# Substitutions in a nanobody against a co-chaperone DjlA N-terminal domain-containing protein

The target was a co-chaperone DjlA N-terminal domain-containing protein from Gammaproteobacteria.

Target sequence: MLQSINSFFKKHLNPTEEGDSDENAVDKIHLACAALMIELCKADQSIDEIELRKMSSILQNQFELPEDTLQELFDLAQQEADEATSVYQFTSLINDSYDQAAKIVLIKNMWEVAFADGNLDRYEDHLIRKVAELLYISHSDFIKTKLAVKNTQLFT

Starting nanobody, numbered sequentially along the chain: QVQLQESGGGLVQAGGSLRLSCAASGSISSFALLGWYRQAPGKQRELVAVIIDEDPFYADSVKGRFTISRDNAKNTVYLQMDSLRPEDTAVYYCNARRNFPGSSSYWGQGTQVTVSS

All structures and outcomes here were predicted by computation, and none was measured in an experiment.

## Glu54Gly + Phe100Leu

The variant Glu54Gly + Phe100Leu gave a predicted gain over the starting nanobody and became the parent sequence. Position 54, in CDR2, had no steady target contact before or after. In CDR3, Leu100 rested against target Val105, as phenylalanine had. These contacts did not explain the gain, and neither substitution could be credited alone.

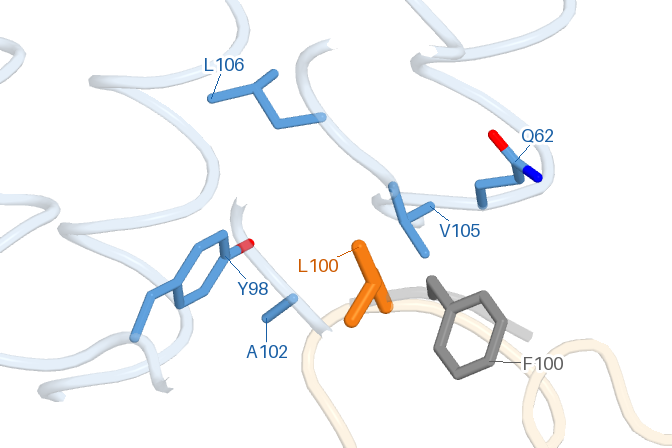
Phe100Leu near target Tyr98, Ala102 and Val105, with the old side chain gray, the new one orange and target residues blue. Each close-up shows one of several predicted models, with close polar atoms joined by dashes; a bond that most other predictions lack is treated as absent in the text.

## Phe57Met

With Phe57Met, predicted affinity fell sharply. In the parent sequence, this CDR2 ring lay against target Ile104, Asp141, Lys144 and Thr145, whereas the variant could not be placed confidently on the target. Methionine is hydrophobic but flexible, so this helical surface may have needed the broad, rigid face of an aromatic ring.

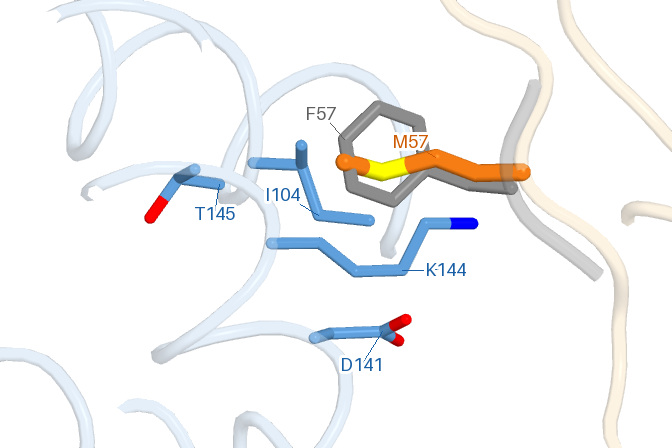
Phe57Met beside target Ile104, Asp141, Lys144 and Thr145.

## Asp53Ala + Leu100Phe

Asp53Ala + Leu100Phe produced a large predicted loss. Asp53 in CDR2 had formed a salt bridge with target Lys108, despite lying near the like-charged target Glu112, and alanine only grazed the lysine. The restored Phe100 contacted target Ala102 and Val105. Losing the charge pair was a plausible cause, although the substitutions were not separated.

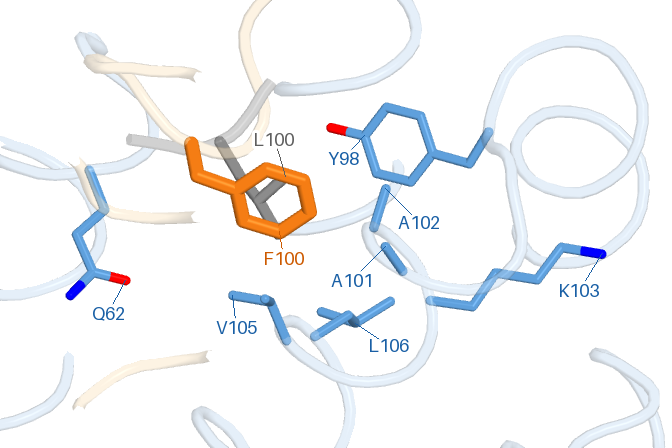
Leu100Phe with target Tyr98, Ala102 and Val105.

## Phe57Tyr

Phe57Tyr left predicted affinity essentially unchanged and was not carried forward. Tyrosine met the same target residues as phenylalanine: Ile104, Asp141, Lys144 and Thr145. Taken with the methionine result, this suggested that the ring mattered and that an added hydroxyl offered little.

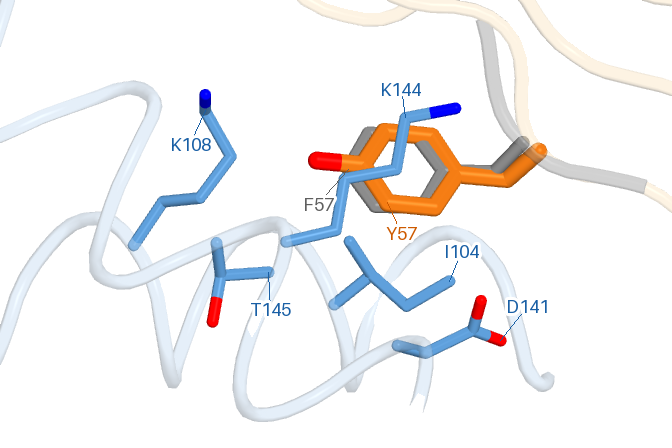
Phe57Tyr among target Ile104, Asp141, Lys144 and Thr145.

## Leu33Ala + Phe57Tyr

Predicted affinity fell with Leu33Ala + Phe57Tyr. Tyr57 again preserved the ring's contacts. In CDR1, however, Leu33 had covered target Ala101 and Val105, and alanine made no lasting contact. Because Phe57Tyr alone had been neutral, the loss pointed to Leu33Ala, whose methyl group was probably too short to reach this hydrophobic patch.

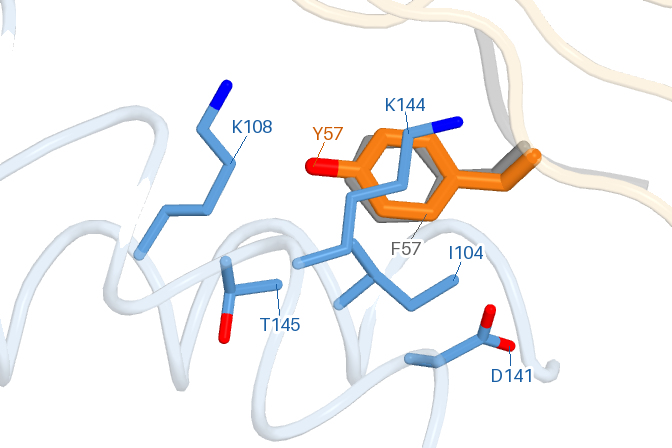
The Phe57Tyr substitution of this pair, near target Ile104, Lys144 and Thr145.

## Ile52Leu + Asp53Thr

A large predicted loss followed Ile52Leu + Asp53Thr. In CDR2, Ile52 had sat against target Ile104 and Val105, while Asp53 paired with target Lys108. The variant yielded no reliable binding arrangement. Leucine branches differently from isoleucine and threonine lacks a charge, so altered shape, lost attraction or both could have been responsible.

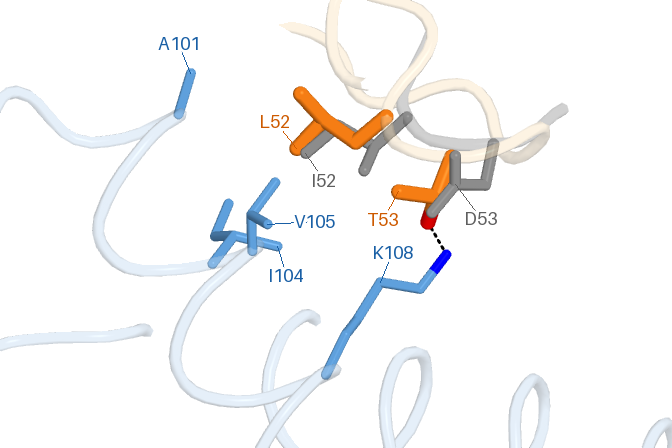
Ile52Leu + Asp53Thr beside target Ile104, Val105 and Lys108.

## Asp55Asn + Arg97Tyr

Asp55Asn + Arg97Tyr lowered predicted affinity greatly. Salt bridges had joined Asp55 in CDR2 to target Lys108 and Arg97 in CDR3 to target Asp99, and the neutral replacements only brushed those partners. Binder Lys63 also lost its salt bridge with target Asp141, while binder Leu100 shifted from target Val105 to Gln62 and Phe63. Weaker charge complementarity probably contributed, but each substitution's share was unknown.

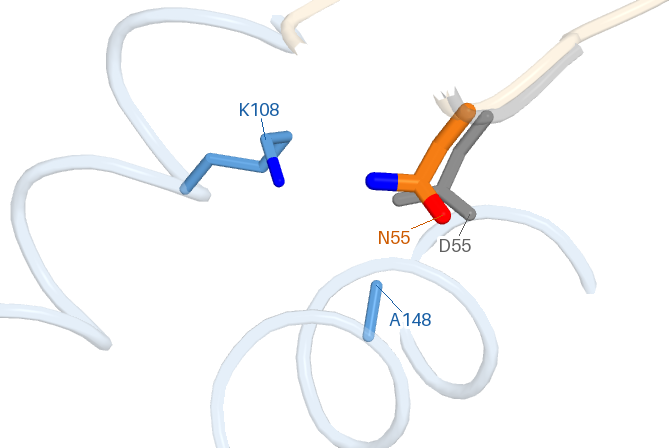
Asp55Asn with target Lys108 and Ala148.

## Ala32Leu + Pro101Leu

Predicted affinity rose with Ala32Leu + Pro101Leu, and both substitutions entered the parent sequence. In CDR1, Leu32 reached target Val105, where alanine had made no steady contact. In CDR3, Pro101 had touched target His30, Phe63 and Tyr98, whereas leucine lay against target Phe63 and Glu64.

Neighboring residues adjusted too. Binder Asn99 gained a hydrogen bond to the backbone of target Asn61, and binder Leu100 gained a backbone-to-backbone hydrogen bond with target Gln62 and contact with target Tyr98. Framework Leu47 lost contact with target Ala101. Added hydrophobic coverage, a better-seated CDR3 or both may have produced the gain.

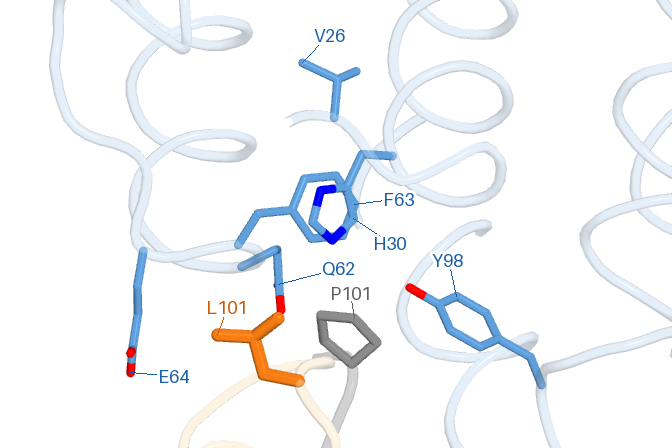
Pro101Leu near target His30, Phe63, Glu64 and Tyr98.

## Ile52Gln + Leu100Met

Against the updated parent sequence, Ile52Gln + Leu100Met gave a large predicted loss. Gln52 still touched target Val105 and Lys108 but lacked isoleucine's contact with target Ile104 and its backbone hydrogen bond to the lysine. Met100 kept leucine's partners and added target His30 and Phe63. Elsewhere, binder Leu32, Phe57 and Asn99 lost their links to target Val105, Asp141 and Asn61, respectively. A polar amide may have suited the hydrophobic patch poorly, though methionine could also have contributed.

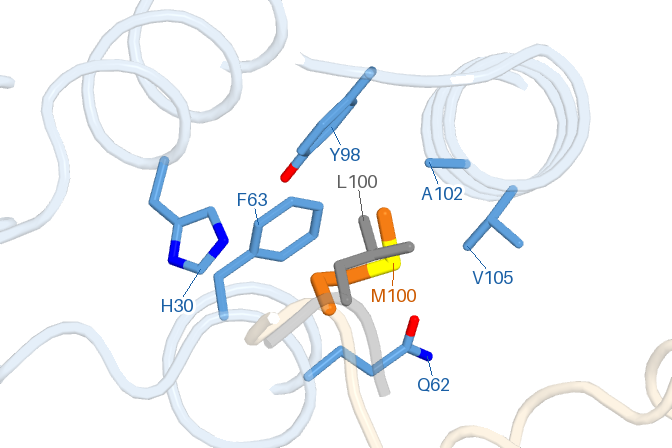
Leu100Met among target His30, Gln62, Phe63, Tyr98 and Val105.

## Gly102Pro

Gly102Pro brought a predicted gain and was added to the parent sequence. Neither residue at this CDR3 position made steady contact with the target, so direct interactions did not account for the result. Proline restricts the backbone far more than glycine does, and it may have steadied the loop that presented Leu100 and Leu101.

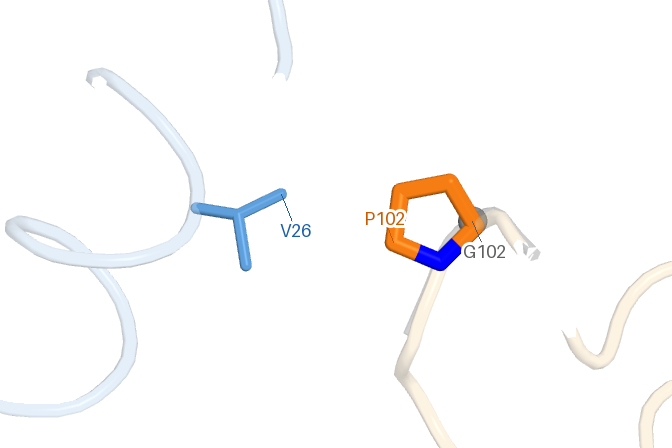
Gly102Pro shown with target Val26.

## Asp55Trp

Predicted affinity held about level with Asp55Trp, so the parent sequence kept aspartate. Tryptophan exchanged the salt bridge with target Lys108 for contacts with target Lys144, Ala148 and Asn151. Binder Asp53 settled against Lys108, while binder Ile52 lost its backbone hydrogen bond to it. The salt bridge from position 55 thus appeared replaceable, perhaps because the new contacts compensated.

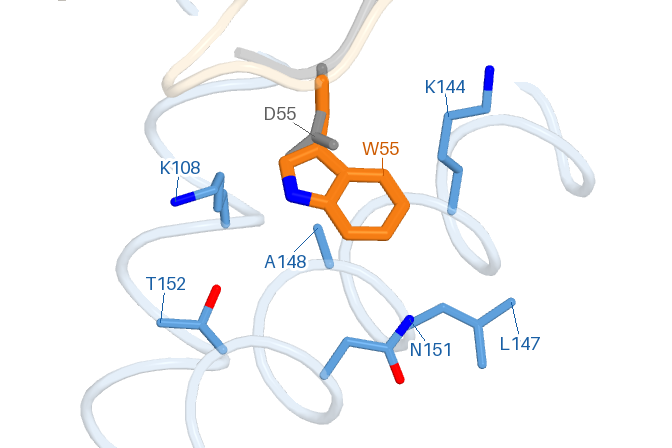
Asp55Trp near target Lys108, Lys144, Ala148 and Asn151.

## Ile52Gln + Phe57Val

Ile52Gln + Phe57Val caused a steep fall in predicted affinity. Both original side chains had leaned on target Ile104, with Ile52 extending to target Val105 and Phe57 to target Asp141, Lys144 and Thr145. The variant's position on the target was uncertain. Adding polarity while removing the ring plausibly undermined the hydrophobic face of CDR2.

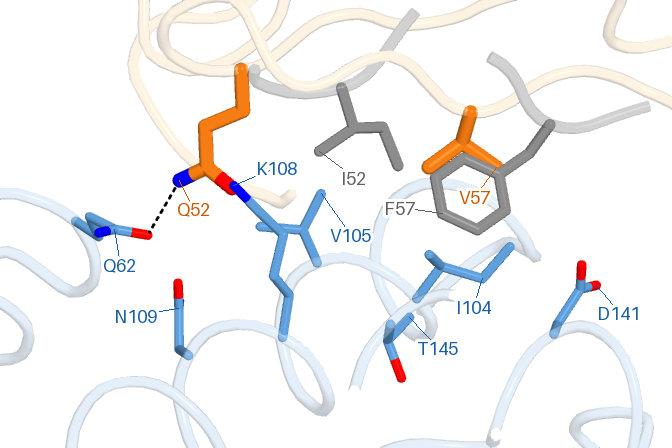
Ile52Gln + Phe57Val with target Ile104, Val105, Asp141 and Thr145.

## Pro56Ile + Leu101Gly

The result of Pro56Ile + Leu101Gly was a predicted loss. In CDR2, Ile56 retained proline's backbone hydrogen bond to target Lys144. Gly101 gave up leucine's fit against target Phe63 and Glu64 and only skimmed target His30, Gln62 and Glu64. The missing leucine side chain seemed the likelier cause, although it was not tested alone, and new contacts elsewhere did not make up the difference.

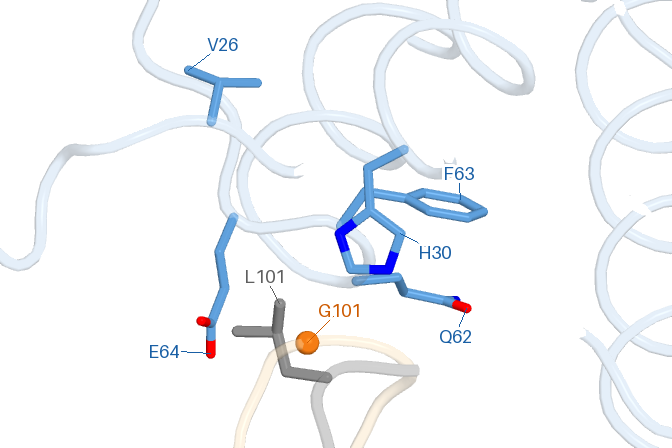
Leu101Gly beside target His30, Gln62, Phe63 and Glu64.

## Leu100Phe + Leu101Gly

Leu100Phe + Leu101Gly reduced predicted affinity. Phe100 kept the backbone hydrogen bond with target Gln62 and gained target His30, but lost target Tyr98. Gly101 again made only glancing contacts, and binder Leu33 parted from target Ala101. Both variants containing Gly101 had now fallen short, consistent with a useful role for leucine there.

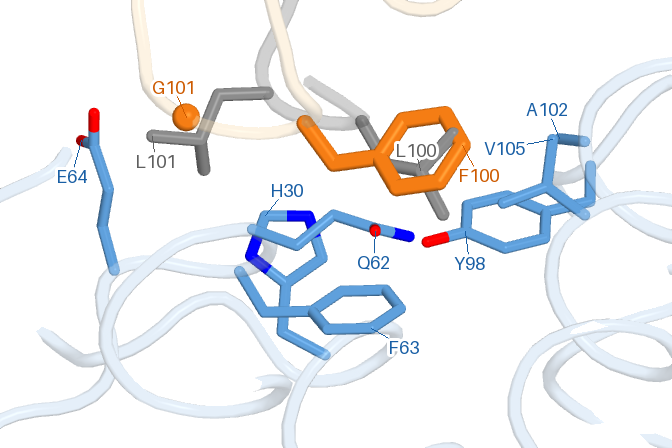
Leu100Phe + Leu101Gly near target His30, Phe63, Glu64 and Tyr98.

## Asp55Tyr + Leu100Phe

With Asp55Tyr + Leu100Phe, the predicted loss was large. Tyr55 traded the salt bridge with target Lys108 for contact with target Ala148 and a hydrogen bond to target Asn151. Phe100 lost leucine's contact with target Ala102, and binder Ile52 lost its backbone hydrogen bond to target Lys108. Asp55Trp had shed the same bonds to that lysine without penalty, so their loss alone was an unlikely explanation. A poorer fit of either new ring remained possible.

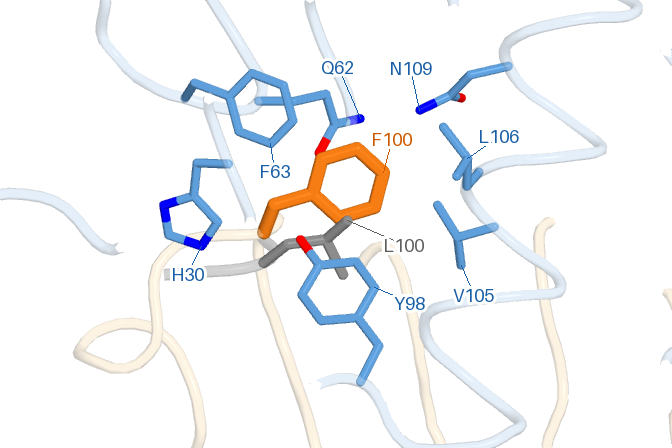
Leu100Phe among target Gln62, Phe63, Tyr98 and Val105.

## Asp53Asn + Phe57Leu

Predicted affinity fell far below that of the parent sequence with Asp53Asn + Phe57Leu. No dependable model of the complex emerged. Asparagine removed the charge that had paired with target Lys108, and leucine removed the ring that had spanned target Ile104 and Lys144. Either could have mattered, since earlier variants lacking one feature or the other had also fared poorly.

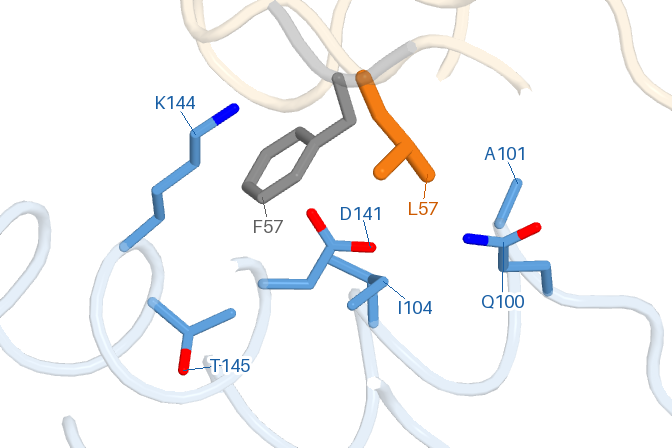
Phe57Leu beside target Ile104, Asp141, Lys144 and Thr145.

## Ile52Trp

Ile52Trp led to a large predicted loss. Isoleucine had fitted against target Ile104 and Val105, with its backbone bonded to target Lys108, but the variant could not be positioned with confidence. This single substitution suggested that hydrophobicity was insufficient at position 52, where the indole was probably too bulky.

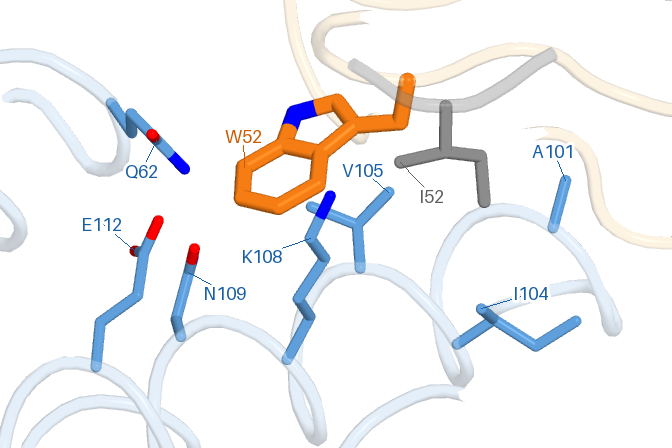
Ile52Trp near target Ile104, Val105 and Lys108.

## Ala32Leu + Glu54Gly + Phe100Leu + Pro101Leu + Gly102Pro

The best design carried these five substitutions. It showed a large predicted gain over the starting nanobody and had a confidently modelled interface.

Final sequence: QVQLQESGGGLVQAGGSLRLSCAASGSISSFLLLGWYRQAPGKQRELVAVIIDGDPFYADSVKGRFTISRDNAKNTVYLQMDSLRPEDTAVYYCNARRNLLPSSSYWGQGTQVTVSS

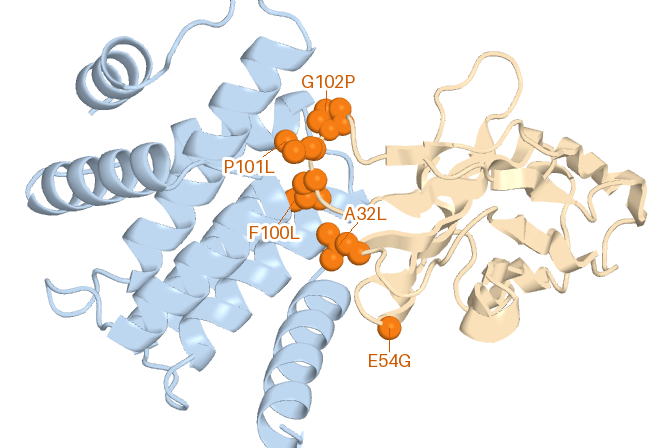
The final complex, with the target pale blue, the nanobody pale orange and side chains that differ from the start as orange spheres.

## What the predictions favored

The predictions favored aliphatic coverage of target Ala101, Ile104 and Val105, supplied by binder Leu32, Leu33 and Ile52, alongside phenylalanine or tyrosine at binder position 57. In CDR3, the preferred combination placed Leu100 and Leu101 around target Phe63, followed by Pro102, which helped without steady contact.

Complementary charges accompanied these contacts: binder Asp53 and Asp55 paired with target Lys108, and binder Arg97 with target Asp99. Position 55 also tolerated tryptophan, and the case for Asp53 and Arg97 rested on paired substitutions.

The clearest changes to avoid in the binder were removing the ring at 57, introducing a bulky residue at 52 and shortening Leu33. Paired variants also argued, less directly, against leucine or glutamine at 52, neutral residues at 53 or 97, phenylalanine or methionine at 100, and glycine at 101.